Recognition of ribonuclease VapC9 by a helical minibinder

An arginine stood out on the surface of the bacterial ribonuclease VapC9, offering both a charged tip and a long, partly nonpolar stem. Beside it lay a patch of leucines and phenylalanines, bordered by acidic residues. This site was the target of a 75-residue minibinder.

Target sequence: MNSPVRCVVDASVAIKLFIEQEGSEQAEVLFAKLSTGPDTELYVPELFYAECANVLWQYVRRANYPATDAKASLVRLKALALQRVAIPELVNEALDIAIAHNISAYDACYVELSERLKVPLVTADSKLIRALEGTNYQVLSLTTFPPLNSNG

Starting binder sequence: SRRRRKLRRIKRKLRRRFGRKSPKARRAFDDAEKEFEEAETDQELIDKVERDFEGALSAFELIVLLRFLRRELRR

The predicted pose of the binder on its target:
Amino acid sequence: MNSPVRCVVDASVAIKLFIEQEGSEQAEVLFAKLSTGPDTELYVPELFYAECANVLWQYVRRANYPATDAKASLVRLKALALQRVAIPELVNEALDIAIAHNISAYDACYVELSERLKVPLVTADSKLIRALEGTNYQVLSLTTFPPLNSNG
Amino acid sequence: SRRRRKLRRIKRKLRRRFGRKSPKARRAFDDAEKEFEEAETDQELIDKVERDFEGALSAFELIVLLRFLRRELRR
Repeated sequence: MNSPVRCVVDASVAIKLFIEQEGSEQAEVLFAKLSTGPDTELYVPELFYAECANVLWQYVRRANYPATDAKASLVRLKALALQRVAIPELVNEALDIAIAHNISAYDACYVELSERLKVPLVTADSKLIRALEGTNYQVLSLTTFPPLNSNG
Repeated sequence: SRRRRKLRRIKRKLRRRFGRKSPKARRAFDDAEKEFEEAETDQELIDKVERDFEGALSAFELIVLLRFLRRELRR
């Protein structure tokens, strides 16, 4: 049995669970740990759900993704046992991070949650990864998942 | 036909991957055999599979099954 995973995930990762694209297999492995690792905790700020809805809406609008499938995806997403953190608890520190690193306050909410919980943020957003390169923030690319030494 | 052969191949792949998850999943798969033979459009198949498996698979498993089904249908 693999070690439990405790991390923050964002919409760039979660969308790969529903829409086949590069990284979908890594996202599947990560989210599968909710079922197989009793101590696995995947955290999101509550804005995550609005961001996922927005990404799905863009697929419906721009890529002819069926609207019925997008709506069903959100129902299933809400049924996953993710640990949710309210935005007001994050925004003051998130604003400081956004200013210091020139990232959006939305992205900074994920970074702050990762800092507060002392767990990595797993993202597929290469711009966010590059923006925080060289900092002490624990930002991991989804493409490095599973870890290099995944033998138990 | 080519479509019928494709759907049989997809059915076999799905059954192999998801049909052993539980007795409920196995039964849902057995009950869904007709959908893979009779669905007139890809979207009709997707909708029927989603409905038939909703109570037999976890939310995560259903997400994965439906993504796999959509991918295979596009091939």

All structures and changes in binding described here were computed, and none was checked by experiment. In the starting model, the binder's fourth helix lay across the target's L17, F18, F31 and L80, while its E50 and E54 paired with that arginine, R76. Binder arginines met the target's E20, E28 and D69. Each candidate carried one or more binder mutations and was compared with the best design so far.

The first candidate combined I63Q and R74M. The binder's I63 had nestled among the target's L17, F18, R76 and L80, while R74 only grazed the target's E20. For this variant, predicted binding deteriorated sharply. No reliable bound arrangement emerged. A polar amide among hydrocarbon groups was the likelier cause, although the mutations were not tested separately.

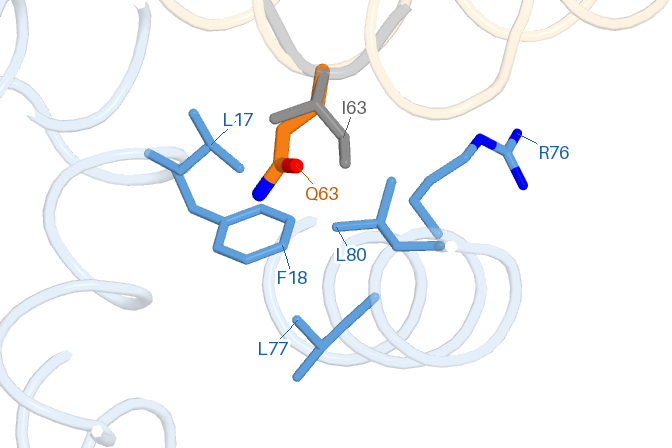
I63Q laid onto the earlier design's pose, with the old side chain gray, the new one orange, and target residues L17, F18, R76, L77 and L80 blue. Throughout, dashed lines are the polar contacts of just the one model drawn; only those that persist from model to model count as bonds in the text.

Next came R17Y and E50D, at binder residues that had formed salt bridges with the target's E28 and R76, respectively. What happened to binding in the model was that it went down. The binder's placement became uncertain. Tyrosine lacks arginine's charge and aspartate has less reach than glutamate, so either bridge could have suffered.

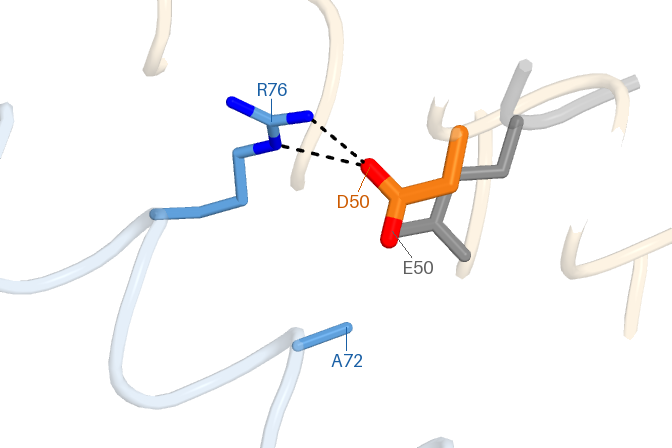
E50D beside target residues A72 and R76.

Another candidate introduced I63Y, R67Y and R70Y. Alongside I63 in the nonpolar patch, the binder's R67 had touched the target's F18 and I19, hydrogen-bonded to the L17 backbone and bridged E20 and E28. Its R70 had paired with the target's D69. From what the model said, these mutations likely diminished binding greatly. The complex could not be modelled with confidence. Lost charge pairs and the bulk of the rings were both plausible causes.

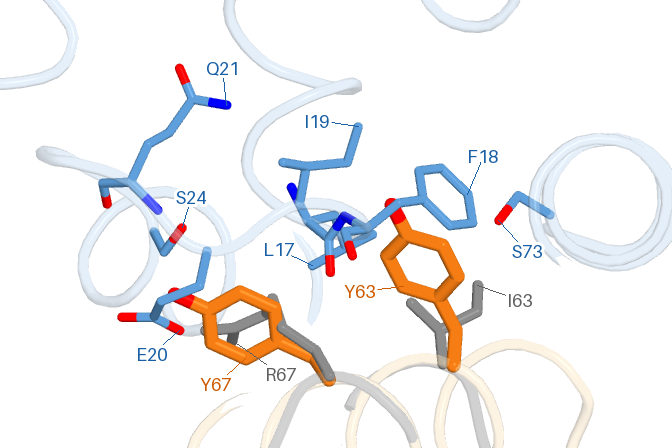
R67Y and I63Y laid onto the earlier pose, near target residues L17, F18, I19 and E20.

V64F enlarged a binder valine that had rested against the target's E28. When placed in the best design so far, it shifted predicted binding very unfavorably. With no dependable pose, the reason could only be inferred: the new ring may have competed for space with the binder's F60, one helical turn away.

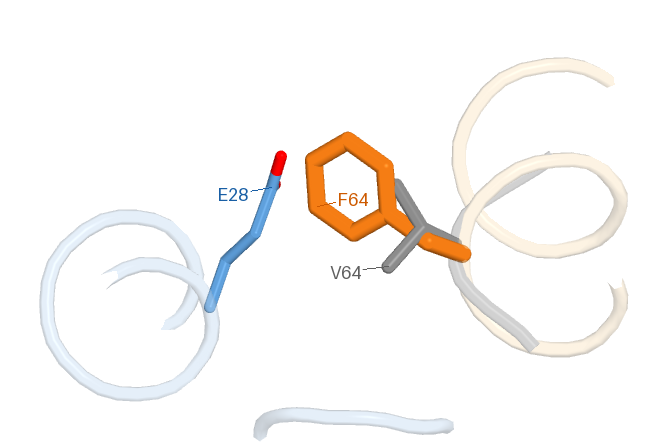
V64F laid onto the earlier pose, beside the target's E28.

R17S, Q43H and F60Y were tried together. The binder's R17 had paired with the target's E28, Q43 had touched P66 and hydrogen-bonded to D69, and F60 had covered E28, F31 and A32. The computed outcome was a strongly destabilized complex. No convincing docking remained, and the blame could not be divided among a lost charge, an altered hydrogen-bonding group and a hydroxyl added near nonpolar surface.

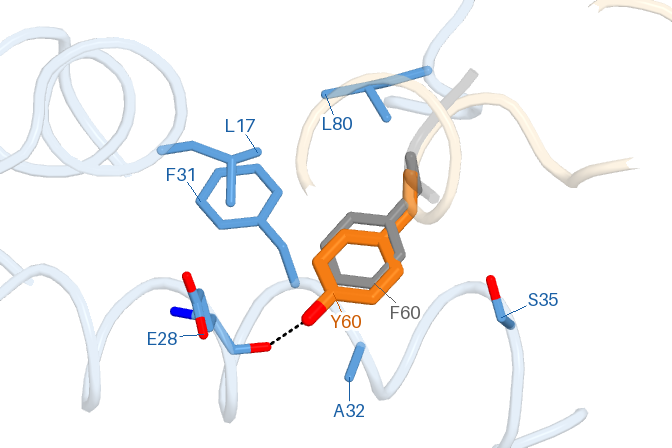
F60Y among target residues L17, E28, F31, A32 and L80.

I63W put the largest side chain in place of the isoleucine held by the target's L17, F18, R76 and L80. For this variant, binding probably deteriorated severely. The model found no trustworthy fit. Because this mutation stood alone, it showed that nonpolar character was not sufficient here, and suggested that the recess was too small for an indole ring.

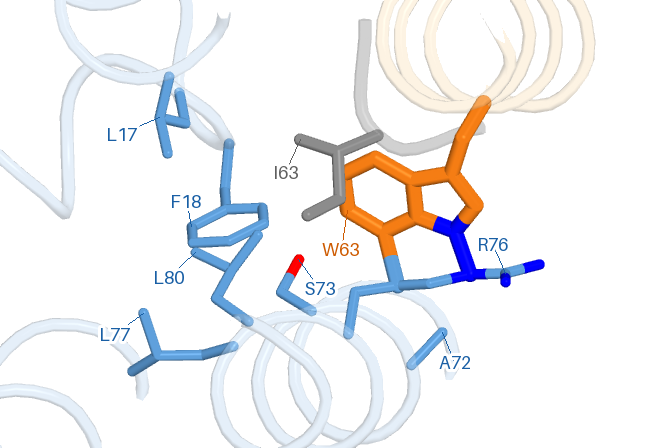
I63W among target residues L17, F18, R76, L77 and L80.

The following candidate paired F60L with V64F. The binder's F60 had lain over the target's E28, F31 and A32, and V64 had reached only E28. Predicted binding went up, and both mutations were carried forward. The new F64 took over the surface that F60 had covered, while L60 met the target's F31 and L80. The binder's R71 gained a salt bridge to E25, although R67 lost some contacts, including its backbone hydrogen bond. Since V64F alone had fared so badly, the smaller leucine probably made room for the ring.

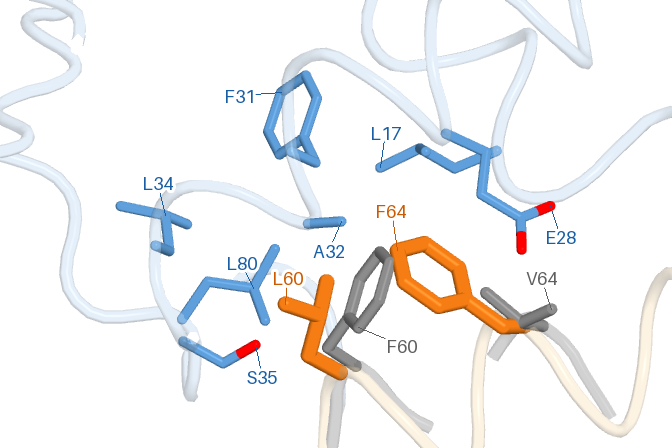
F60L and V64F near target residues E28, F31, A32 and L80.

Q43R, L60A and F64Y then altered the binder's contacts with the target's P66 and D69, with F31 and L80, and with E28, F31 and A32, respectively. According to the model, the combination likely weakened binding a great deal. No well-defined complex resulted. Alanine may have left a cavity and tyrosine may have buried a hydroxyl, but the arginine could also have contributed.

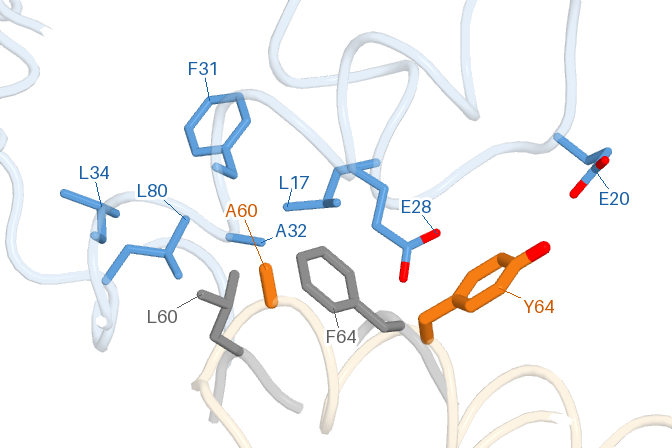
F64Y and L60A near target residues L17, E28, F31, A32 and L80.

R16E reversed a charge on the binder's first helix, at a residue with no persistent target contact. Placed in the best design so far, it left predicted binding about where it was, and it was not kept. The glutamate found no lasting partner either, as would be expected for a position outside the interface.

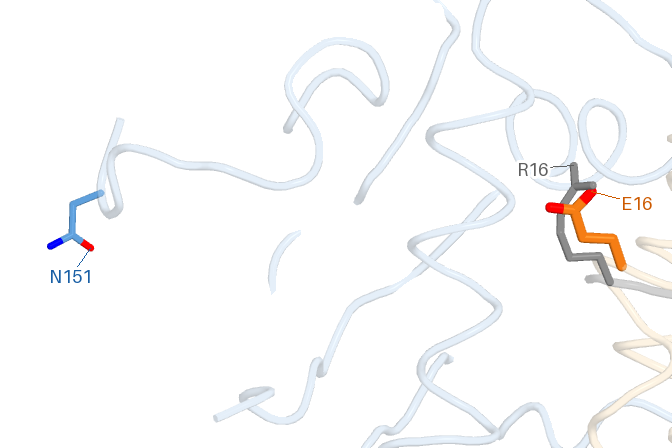
R16E with the target's N151.

R16Q, E50D and L60F formed the next candidate. The binder's R16 had been free of the target, E50 had bridged R76 while lying near D69, and L60 had touched F31 and L80. The predicted outcome was a greatly destabilized complex. Its geometry was left unresolved. Phenylalanines again occupied both 60 and 64, consistent with crowding, although E50D had also appeared in an earlier unfavorable candidate and could not be cleared.

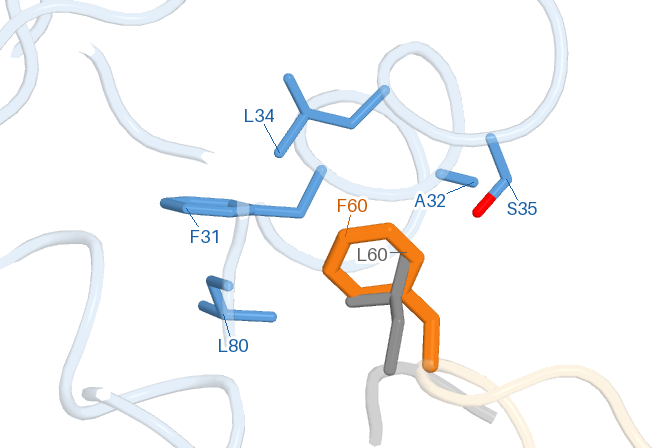
L60F near target residues F31, A32, L34 and L80.

R17M and I63E replaced the binder arginine paired with the target's E28 and the isoleucine seated against L17, F18, R76 and L80. For this variant, predicted binding fell steeply. No credible pose was obtained. Although the target's R76 was nearby, a carboxylate in that nonpolar recess would probably have paid heavily for shedding water, and the bridge from position 17 was forfeited too.

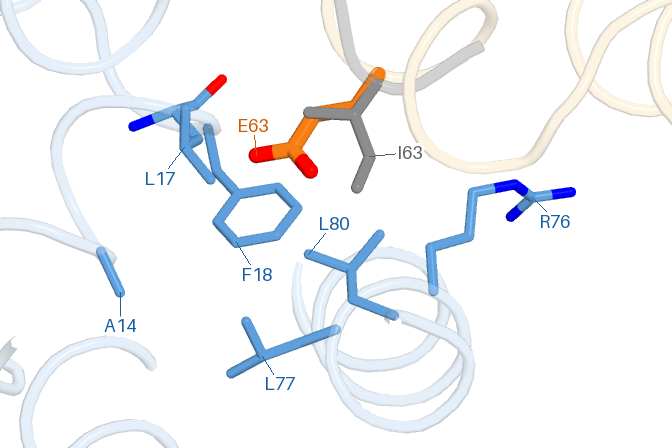
I63E laid onto the earlier pose, among target residues L17, F18, R76 and L80.

F64I exchanged the binder ring lying across the target's E28, F31 and A32 for a branched aliphatic group. Binding, as modelled, went down. I64 reached only E28, as the original valine had. The binder's L60 picked up the target's L17 and A32, but this evidently did not compensate. With leucine at 60, position 64 seemed to need the reach and broad face of a ring.

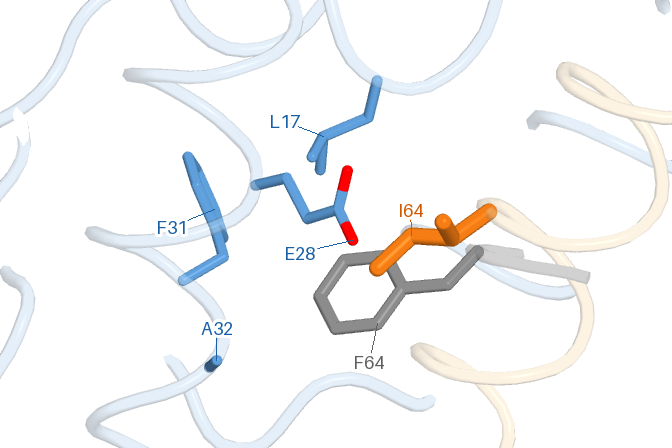
F64I near target residues L17, E28, F31 and A32.

I63Y and F64Y changed adjacent binder residues, one seated by the target's L17, F18, R76 and L80, the other by E28, F31 and A32. From what the model said, the pair likely diminished binding drastically. The binder had no secure placement. Excess bulk at 63 would agree with the tryptophan result, while the cost of a hydroxyl at 64 was never isolated.

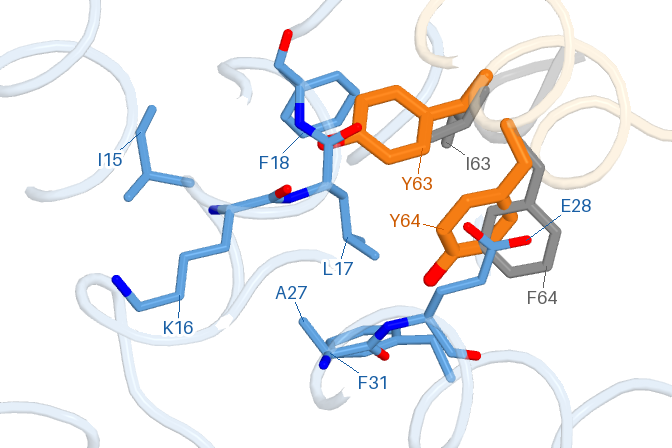
I63Y and F64Y laid onto the earlier pose, near target residues L17, F18, E28 and F31.

L66Q changed a leucine on the binder's fourth helix that had made no consistent contact with the target. In the best design so far, it shifted predicted binding favorably and was retained. Q66 hydrogen-bonded to the target's Y65 and S73 and leaned against D69. The binder's R67 regained its bond to the L17 backbone and A59 met R76, although E54 and R71 each lost a salt bridge and F64 slipped off F31. An amide, able to donate and accept hydrogen bonds, apparently suited polar groups that leucine had left unused.

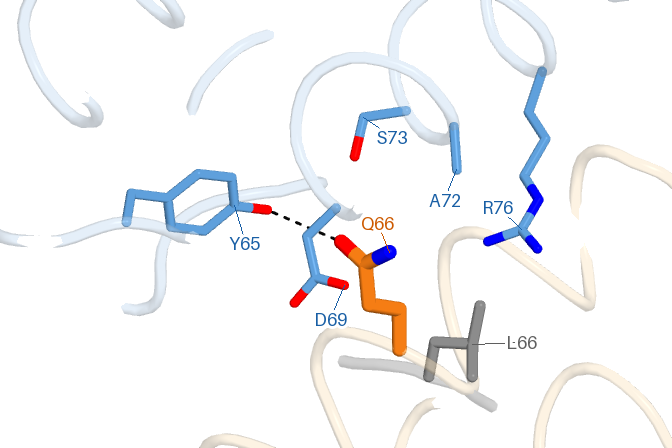
L66Q near target residues Y65, D69, S73 and R76.

R67M replaced the binder arginine that bridged the target's E20 and E28, bonded to the L17 backbone and touched F18 and S24. The outcome, by prediction, was a less stable complex. Methionine lay against F18, I19 and E20 but made none of the polar bonds, and a new bridge from the binder's R71 to E28 did not make up the loss. The position appeared to need arginine's charged head as well as its stem.

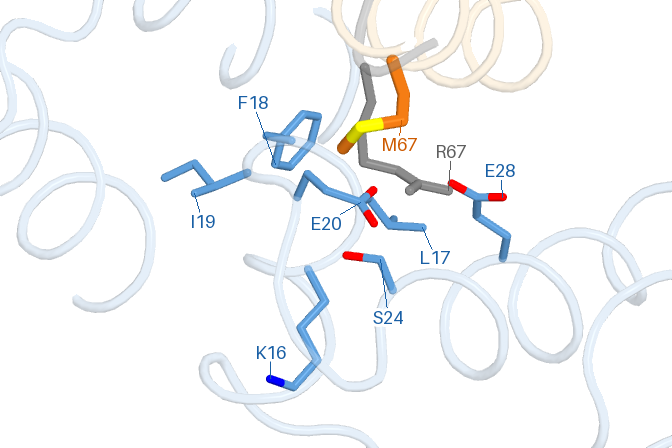
R67M near target residues L17, F18, I19, E20 and E28.

D31R, E50M and R74A were introduced together. The binder's D31 had no regular target partner, E50 had bridged the target's R76 while sitting near the like-charged D69, and R74 had merely brushed E20. For this variant, binding probably improved, and all three mutations were kept. R31 and A74 stayed clear of the target and M50 scarcely reached R76, while the binder's Q66 added hydrogen bonds to R76 and the D69 backbone. Relief of repulsion near D69 may have outweighed the lost bridge, a relief that aspartate at 50 would not have offered. No single mutation could be credited, however.

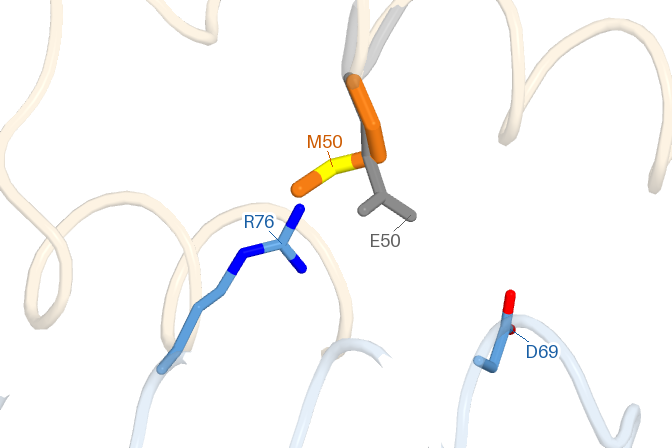
E50M beside target residues D69 and R76.

R71K substituted lysine for a binder arginine that lay along the target's E20 and formed a salt bridge with it. Predicted binding stayed essentially put, and the mutation was not adopted. Lysine preserved both interactions, suggesting that either long, positive side chain could serve.

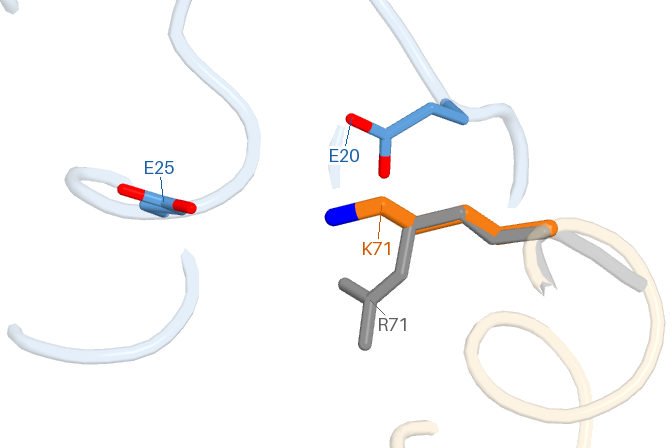
R71K near target residues E20 and E25.

The best design overall carried D31R, E50M, F60L, V64F, L66Q and R74A. It was predicted to bind far better than the starting design, through a confidently modelled interface.

Final binder sequence: SRRRRKLRRIKRKLRRRFGRKSPKARRAFDRAEKEFEEAETDQELIDKVMRDFEGALSALELIFLQRFLRRELAR

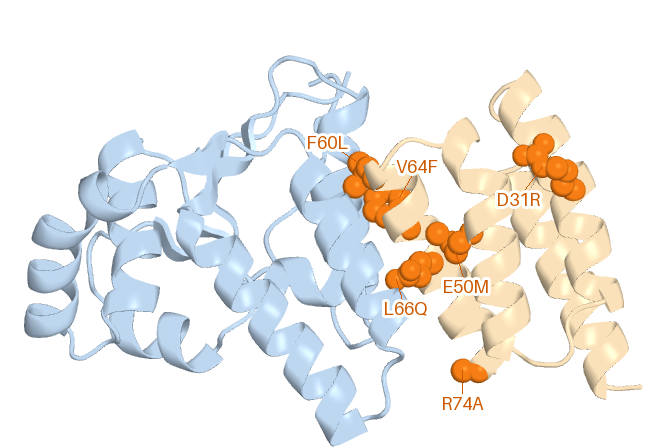
The final complex, with the target pale blue, the binder pale orange and side chains that differ from the start as orange spheres.

Taken together, the predictions favored a fourth helix with a closely fitted nonpolar center. Isoleucine at binder position 63 suited the recess formed by the target's L17, F18, R76 and L80. Every candidate that replaced it fared much worse, though only tryptophan was tested alone. Positions 60 and 64 worked as a pair, with leucine against the target's F31 and L80 and phenylalanine over E28 and A32. Rings at both positions, or at neither, were disfavored.

Around that center, the models favored polar partners: glutamine at 66 for the target's Y65, S73, D69 and R76, arginine at 67 for E20, E28 and the L17 backbone, and arginine or lysine at 71 for E20. The binder's R17, Q43, E54 and R70 also made polar contacts in the final model, but their individual worth was not established, and the salt bridge from position 50 appeared dispensable. The changes to avoid, on these predictions, were bulk or polarity at 63, crowding between 60 and 64, and loss of the charged head at 67.